Student: The target is a DUF2087 domain-containing protein from Microbacteriaceae.

Target sequence: MSKFRPRDEYEALVYVIEFLARRHPAIDEDVIVGIVAEELERTSSVTVRSYIPELVERNTRRRLRDSVTPTAH

Starting minibinder: SPEKKRLLMEEILEIIHAAKKMPPTEENLDELKKSFSDAKEKYNFDPSWGKVLFIVPLAIKDFKERIARAKAAQ

Here is the predicted structure of the unmutated complex.
Amino acid sequence: MSKFRPRDEYEALVYVIEFLARRHPAIDEDVIVGIVAEELERTSSVTVRSYIPELVERNTRRRLRDSVTPTAH
Amino acid sequence: SPEKKRLLMEEILEIIHAAKKMPPTEENLDELKKSFSDAKEKYNFDPSWGKVLFIVPLAIKDFKERIARAKAAQ
């Protein structure tokens, strides 16, 4: 069965990290993990829990777009 | 190794999927923790693997919350 669709919120969060890392190759994956963790912590009041990975992705993507990216260049 | 990092992450997710079917008891929490520990040893876990450091404590925290909810319903 395909890994294309996540089976739960944990797998969805891992896929979000991997997706964002591929989209932002100049950003260390562990920086992305840190931002995802912060945004997830901010969701404690969200009633519909299945929405949490999409919300975390959106907010993390916005922060990555707005931040100064450290590069190996 | 990148292959061991990928394999560990996949096994962690399988452990979590199985844990969702476990009754939320302290005994099963201990088994969950042991399963994570065994998987980390099997693949020579490196503390720089941030995805594992993020996901494992999250799953443990959520399992503890399931235990707390089950106790409150008694």
């Amino acid at each position: 069965m395909s890994k294309f669709r996540p089976r739960d919120e944990y797998e969805a969060l891992v896929y979000v990290i991997e997706f964002l890392a591929r989209r932002h190759p100049a950003i260390d994956e562990d920086v992305i993990v840190g931002i995802v963790a912060e945004e997830l912590e901010r969701t404690s009041s969200v009633t519909v829990r299945s929405y949490i990975p999409e919300l975390v992705e959106r907010n993390t993507r916005r922060r990555l777009r707005d931040s100064v990216t450290p590069t190996a260049h | 190794s990148p292959e061991k990092k990928r394999l560990l992450m996949e096994e962690i997710l399988e452990i979590i999927h199985a844990a969702k079917k476990m009754p939320p008891t302290e005994e099963n929490l201990d088994e969950l923790k042991k399963s994570f520990s065994d998987a980390k040893e099997k693949y020579n876990f490196d503390p720089s693997w941030g995805k594992v450091l993020f996901i494992v404590p999250l799953a443990i925290k959520d399992f503890k919350e399931r235990i707390a909810r089950a106790k409150a319903a008694q």

Tutor: The structures are computer models, and every effect on binding is predicted from them rather than measured.

Student: The first trial is M9F/F54Q. Binder M9 touches target V14, and binder F54 lies against target L13, I17, V33, V36, A37 and L40. Is the variant worth synthesizing if my goal is tighter binding?

Tutor: No, it is predicted to bind far worse, and no reliable bound arrangement emerges. Polar glutamine probably suits that broad hydrophobic patch poorly, though the bulkier F9 may contribute. The starting design remains our template for further mutations.

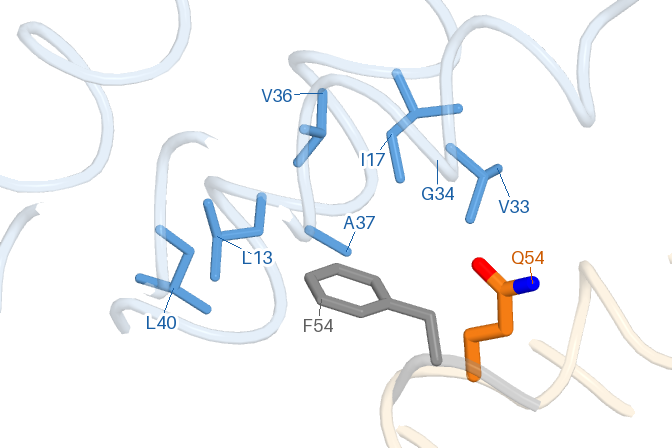
F54Q, overlaid on the template's pose, near target L13, I17, V33 and L40, with the old side chain gray, the new one orange and target residues blue. Dashes in these pictures mark polar contacts in a single prediction; the discussion ignores those that don't recur across predictions.

Student: Next is L13A/I16V. Binder L13 contacts target Y10, E11 and V14, and binder I16 also meets that tyrosine. I claim the pair would impair recognition. True?

Tutor: True, predicted recognition falls sharply, and the model cannot place the binder with confidence. Both mutations shorten side chains on the binder's first helix, plausibly leaving target Y10 poorly covered.

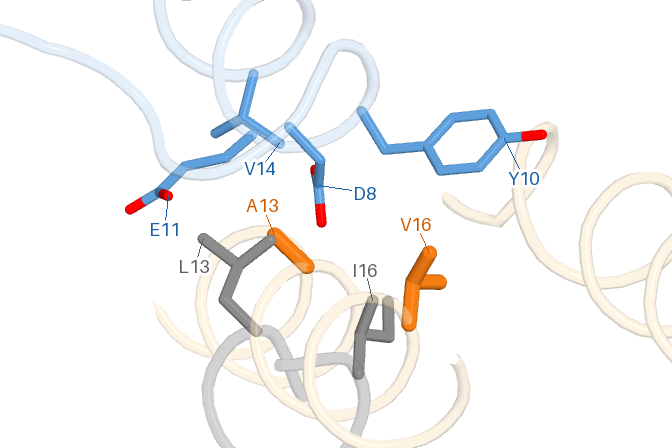
L13A/I16V beside target Y10, E11 and V14.

Student: Binder K20 rests on target D8 and forms a salt bridge with target E9, while the backbone of binder G50 hydrogen-bonds to target D30. Tell me whether K20Q/G50A affects binding.

Tutor: It seems to: predicted binding improves. Q20 gives up the salt bridge but hydrogen-bonds to target D8. A50 nestles against target D30 and V33, and binder A59 now reaches target Y10. Alanine may fill a small gap and steady the binder's third helix, but either mutation could be responsible. Both enter the template.

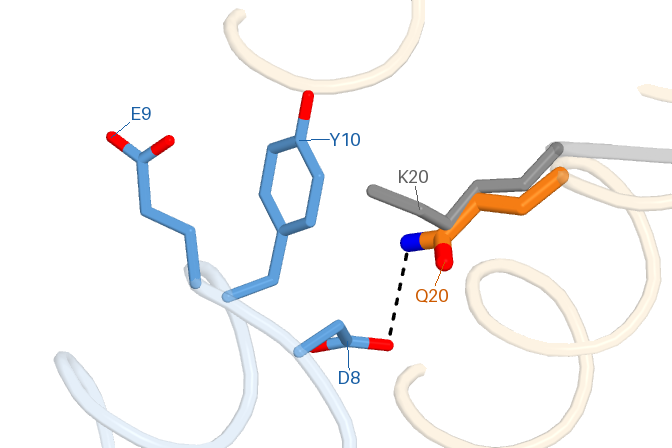
K20Q with target D8, E9 and Y10.

Student: Now Q20E/L58M. Binder Q20 has that hydrogen bond to target D8, and binder L58 sits against target Y10 and L40. Would you synthesize this for tighter binding?

Tutor: No, it is expected to bind much more weakly. E20 puts a negative charge beside target D8, and repulsion is a likely cause. M58 keeps leucine's partners and adds target L13. Elsewhere, binder H17 gains a hydrogen bond to target R7, while binder L13 loses target V14.

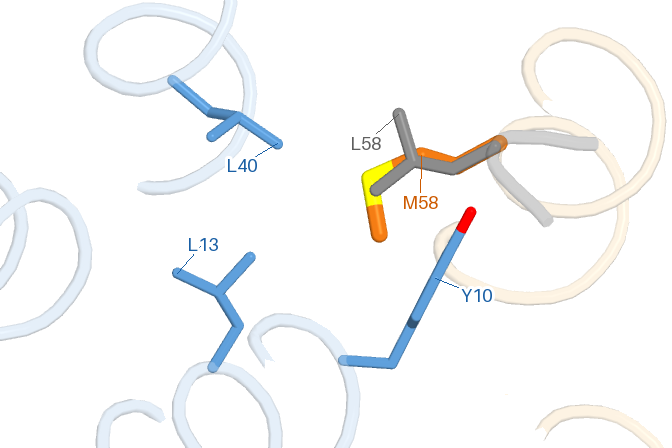
L58M among target Y10, L13 and L40.

Student: M9T/I16W replaces the binder's methionine on target V14 and its isoleucine on target Y10. True or false: recognition would suffer?

Tutor: True, the predicted loss is large, with no dependable docking. Tryptophan may be too big for the space beside target Y10, and threonine brings a hydroxyl to a nonpolar contact. These effects can't be separated here.

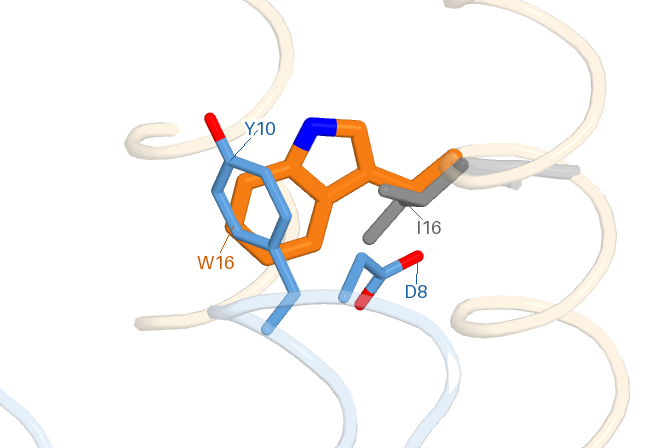
I16W, overlaid on the template's pose, near target D8 and Y10.

Student: M9L/L13S changes both first-helix residues that touch target V14, with the leucine also covering target Y10 and E11. Does it affect binding?

Tutor: It seems to: computed binding weakens greatly, and the binder's position becomes uncertain. Methionine to leucine is a mild swap, so I suspect the small, polar serine, which would cover less of the target, as alanine would.

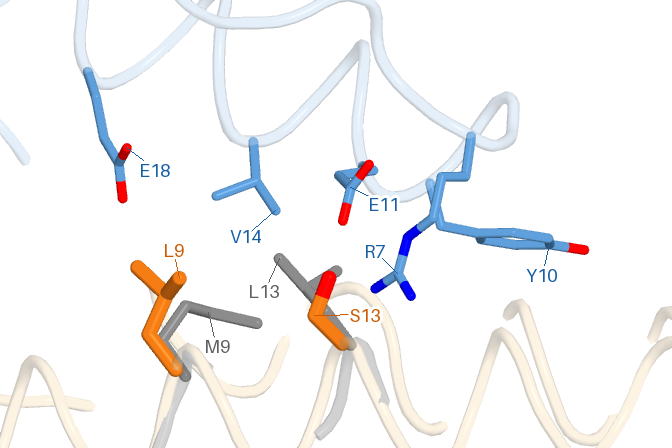
M9L/L13S, overlaid on the template's pose, facing target Y10, E11 and V14.

Student: Binder E14 forms a salt bridge with target R7, and binder H17 leans on the same arginine. Is E14D/H17A worth making?

Tutor: No, the prediction is far weaker binding. Neither new residue holds a steady contact, and the binder shifts. Its K5 trades target E29 for E18, its M9 picks up target Y10 and E11, and its L13 leaves target E11 and V14. Aspartate keeps the charge but has less reach, so the two shortened side chains probably release the target's R7 loop.

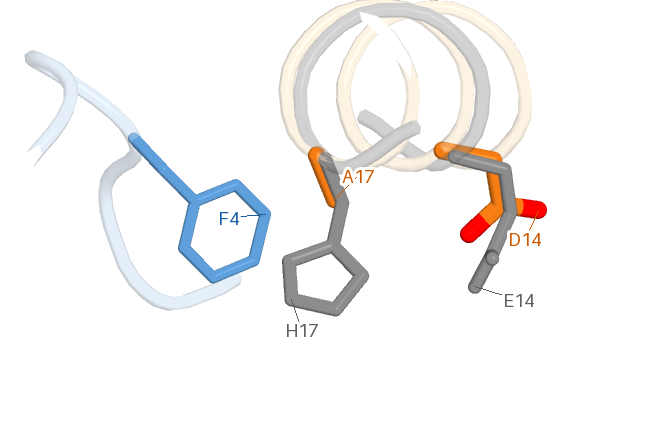
E14D/H17A, with the old binder overlaid on the new pose and target F4 drawn.

Student: Consider Q20F/D62W. Binder Q20 hydrogen-bonds to target D8, and binder D62 both touches and hydrogen-bonds to target Y10. Would I be right that this impairs recognition?

Tutor: Yes, severely, according to the prediction, which finds no convincing complex. Two modest polar groups become large aromatics, which likely costs hydrogen bonds and crowds the interface.

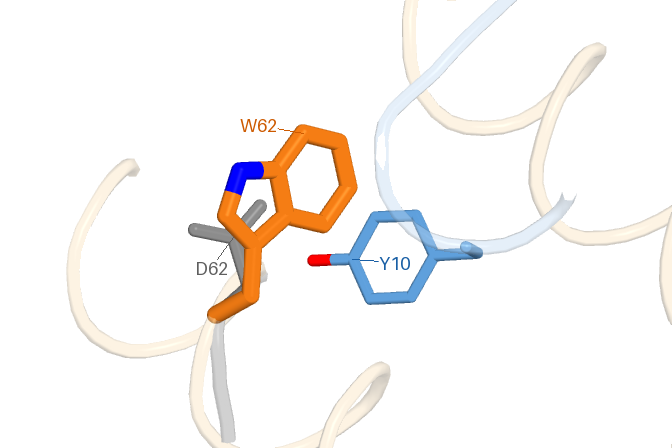
D62W, overlaid on the template's pose, beside target Y10.

Student: L13Y/D62L alters the binder's leucine on target Y10, E11 and V14, along with the aspartate bonded to that tyrosine. Tell me whether binding changes.

Tutor: It appears to: modelled binding drops steeply, and the placement is unreliable. The side chain of L62 cannot hydrogen-bond, and the ring of Y13 may not fit where leucine does.

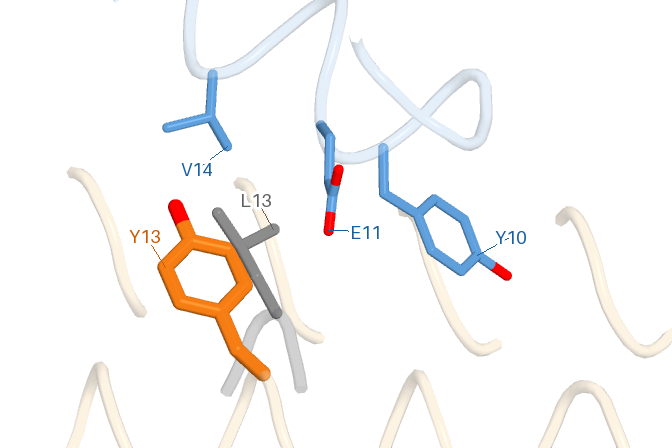
L13Y against target Y10, E11 and V14.

Student: Binder I16 touches target Y10. Binder K51 lies along target I17 and E29, with salt bridges to target E18 and E29. Does I16L/K51P merit synthesis?

Tutor: No, expect much poorer binding, as the model settles on no clear arrangement. Proline removes the charge that pairs with two glutamates, and it may distort the third helix. That could mask any effect of I16L.

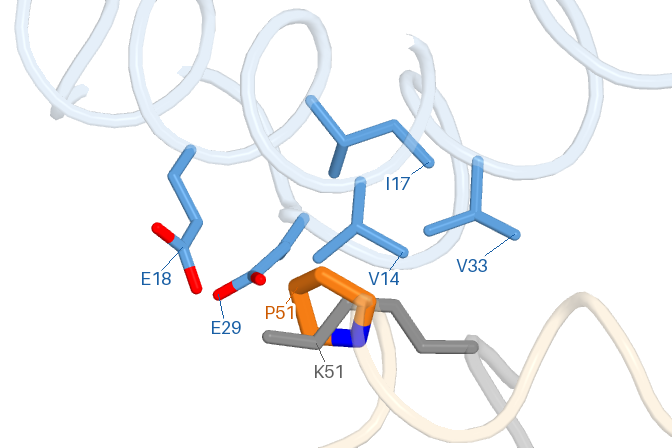
K51P near target I17, E18 and E29.

Student: L13E/F54W changes the binder's leucine on target Y10, E11 and V14 and its phenylalanine on the hydrophobic patch. I say recognition would be impaired. True?

Tutor: True, it is predicted to be badly impaired, without a trustworthy bound structure. E13 would bring a negative charge close to target E11, and tryptophan may be oversized for the patch. Either could be enough.

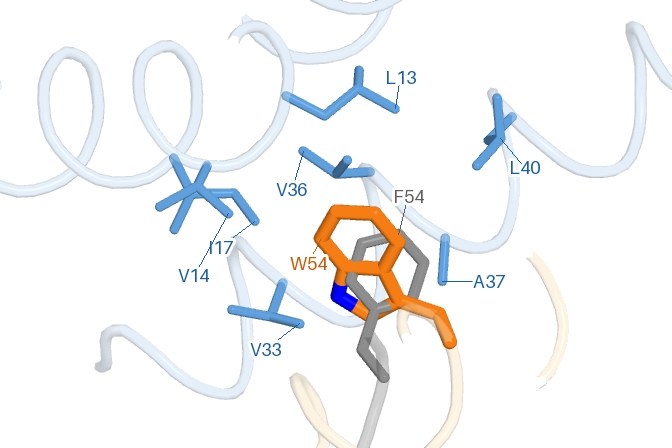
F54W amid target L13, I17, V33, V36, A37 and L40.

Student: Binder E14 pairs with target R7, and binder A50 contacts target D30 and V33. Does E14P/A50Q make a difference to binding?

Tutor: It seems to: predicted binding is far weaker, and how the proteins would meet is unclear. Proline forfeits the salt bridge and probably disrupts the first helix, while glutamine may need more room than alanine's site offers.

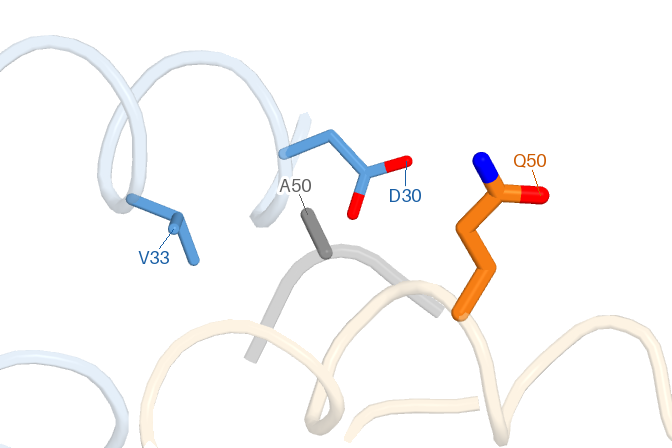
A50Q, overlaid on the template's pose, next to target D30 and V33.

Student: On to L13M/I55L. Binder L13 touches target Y10, E11 and V14, and binder I55 touches target Y10 and V14. Is this worth synthesizing for a tighter binder?

Tutor: Probably not; predicted binding looks about unchanged, so the template stays. M13 keeps target Y10 and E11, while L55 keeps target V14. Binder H17 gains a hydrogen bond to target R7, and binder K5 loses its salt bridge to target E29. Hydrophobic side chains of similar size apparently do much the same job here.

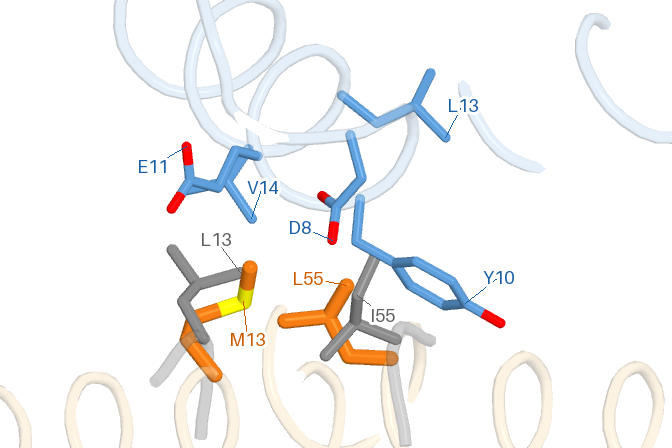
L13M/I55L around target Y10, E11 and V14.

Student: K51F/L58V replaces the binder's lysine that bridges target E18 and E29 and its leucine on target Y10 and L40. True or false: this hurts recognition?

Tutor: True, the computed decline is large, and no credible binding mode appears. Phenylalanine suits a helix better than proline does, but it too lacks lysine's charge, a plausible shared problem. Valine may also be too short to span leucine's partners.

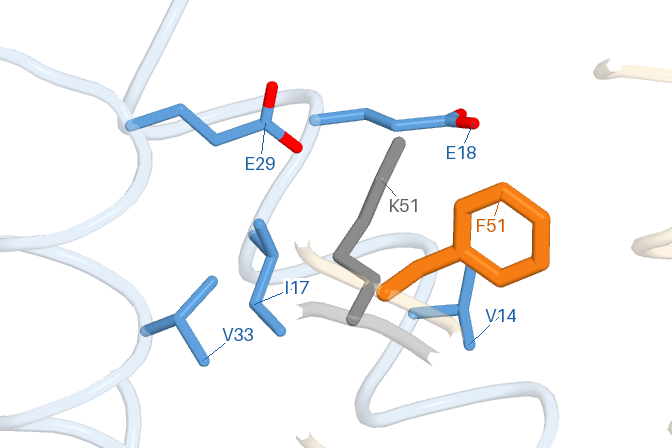
K51F beside target I17, E18 and E29.

Student: Binder A50 sits against target D30 and V33, and binder D62 hydrogen-bonds to target Y10. Tell me whether A50L/D62M affects binding.

Tutor: It looks that way: expected binding weakens greatly, with the docking left in doubt. Leucine, like glutamine, may overfill position 50, and methionine is a poor substitute for a hydrogen-bonding carboxylate.

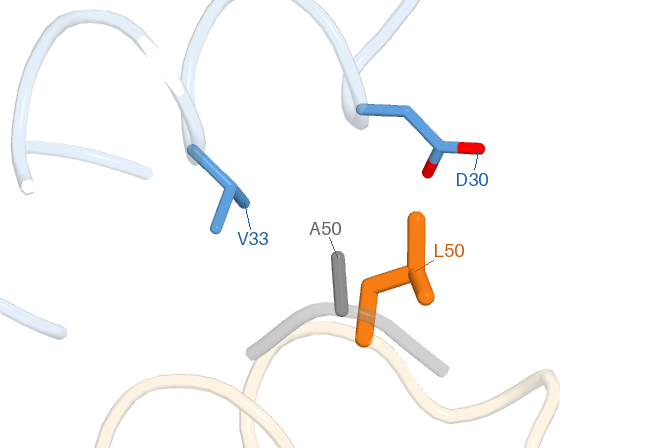
A50L with target D30 and V33.

Student: M9V/D62N changes the binder's methionine on target V14 and, again, the aspartate that touches and bonds to target Y10. Should I synthesize it if I want tighter binding?

Tutor: Yes, likely worth it: binding is predicted to improve, and both mutations join the template. V9 still touches target V14. N62 keeps the hydrogen bond to target Y10, although it and binder I55 no longer pack against that residue. These contacts don't explain the gain. Shedding a negative charge near an acidic target may help, but neither mutation is tested alone.

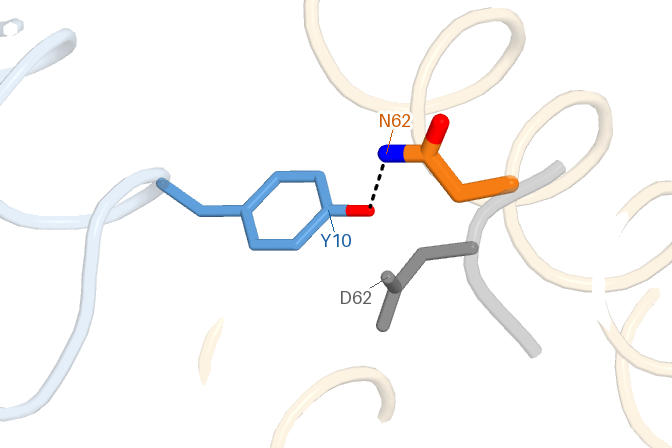
D62N beside target Y10.

Student: Next comes K5Y/F54W. Binder K5 forms a salt bridge with target E29, and binder F54 covers the hydrophobic patch. My statement is that recognition would be impaired. True?

Tutor: True, and by a wide margin in the prediction. Y5 finds no stable partner. W54 keeps most of the patch but loses target A37, and binder V9 comes off target V14. The K5 salt bridge also disappears with L13M/I55L at no clear net cost, so I lean toward the larger ring as the cause, without proof.

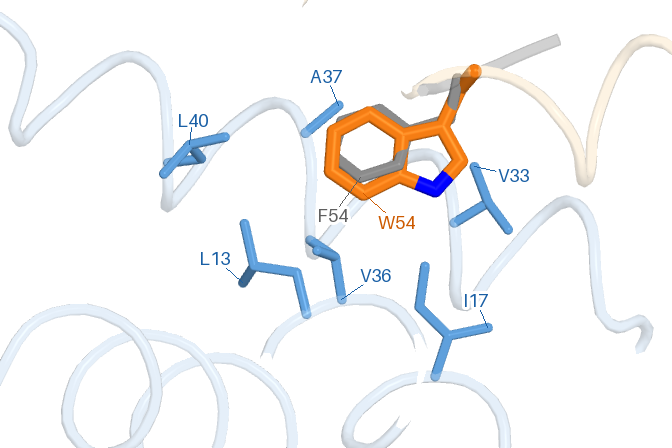
F54W against target L13, I17, V33, V36, A37 and L40.

Student: In this template, binder H17 touches and hydrogen-bonds to target R7 and D8, and binder A59 touches target Y10. Does H17R/A59F alter binding?

Tutor: It seems to: modelled binding becomes much weaker. R17 still lies against target R7, but sets one positive charge beside another and loses histidine's hydrogen bonds. Binder Q20 also loses its bond to target D8. F59 keeps the contact with target Y10, so disruption at the loop is the more visible explanation.

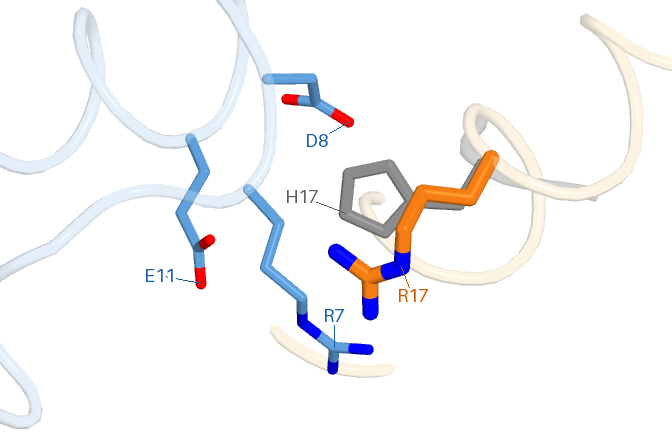
H17R near target R7, D8 and E11.

Student: Binder V9 touches target V14, while binder T25 lies in a loop with no lasting target contact. Is V9Q/T25I worth synthesizing?

Tutor: No, it is predicted to bind far worse. Yet Q9 keeps target V14 and adds a hydrogen bond to target E18, and I25 stays off the interface. The contacts don't account for this result; an extra hydrogen bond is no guarantee of improvement.

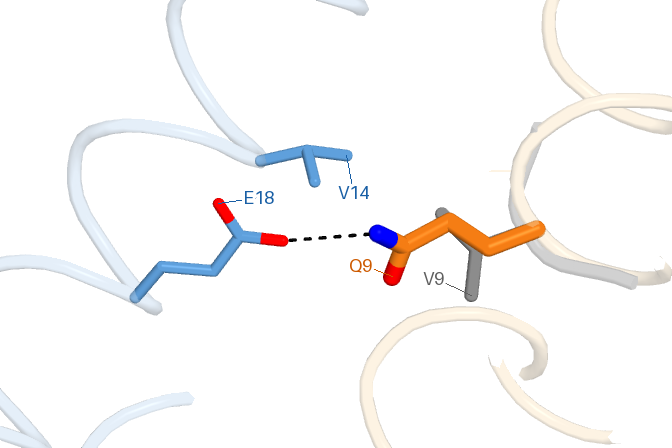
V9Q with target V14 and E18.

Student: Which design comes out best overall?

Tutor: The one carrying M9V/K20Q/G50A/D62N. It is predicted to bind far better than the starting design, and its interface is modelled with confidence.

Final sequence: SPEKKRLLVEEILEIIHAAQKMPPTEENLDELKKSFSDAKEKYNFDPSWAKVLFIVPLAIKNFKERIARAKAAQ

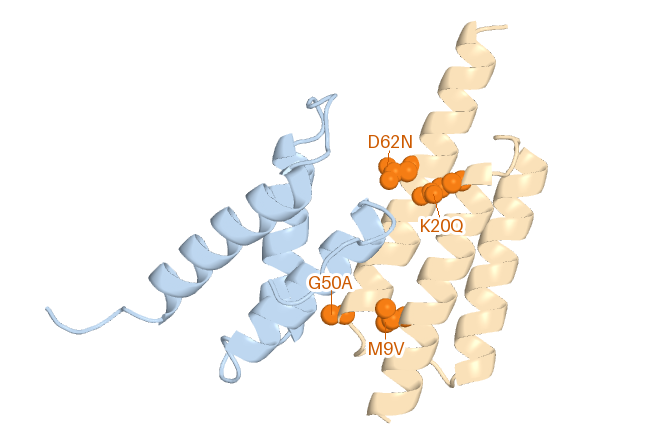
The final complex, with the target pale blue, the binder pale orange and the side chains that differ from the start as orange spheres.

Student: So what does this target want from a binder?

Tutor: Mutations come in pairs, so single-position preferences are inferences. The predictions favor a hydrophobic center with closely matched side chains. Binder F54 covers target L13, I17, V33, V36, A37 and L40. Binder L13, I16, L58 and A59 gather around target Y10, and binder V9, L13 and I55 cover target V14. Methionine at binder position 13 with leucine at 55 is tolerated, while position 50 seems to suit a small alanine.

Around that center, the predictions favor complementary polar groups. Binder K51 pairs with target E18 and E29, aided by binder K5. Binder E14, H17 and Q20 hold the loop carrying target R7 and D8, and binder N62 offers target Y10 a neutral hydrogen-bonding partner.

On the binder, they argue against like charges facing target R7, D8 or E11, prolines in the contacting helices, and losing the lysine at 51. They also disfavor replacing F54 with glutamine or tryptophan, putting small, polar or aromatic residues at 13, enlarging A50, and placing hydrophobic side chains at 62.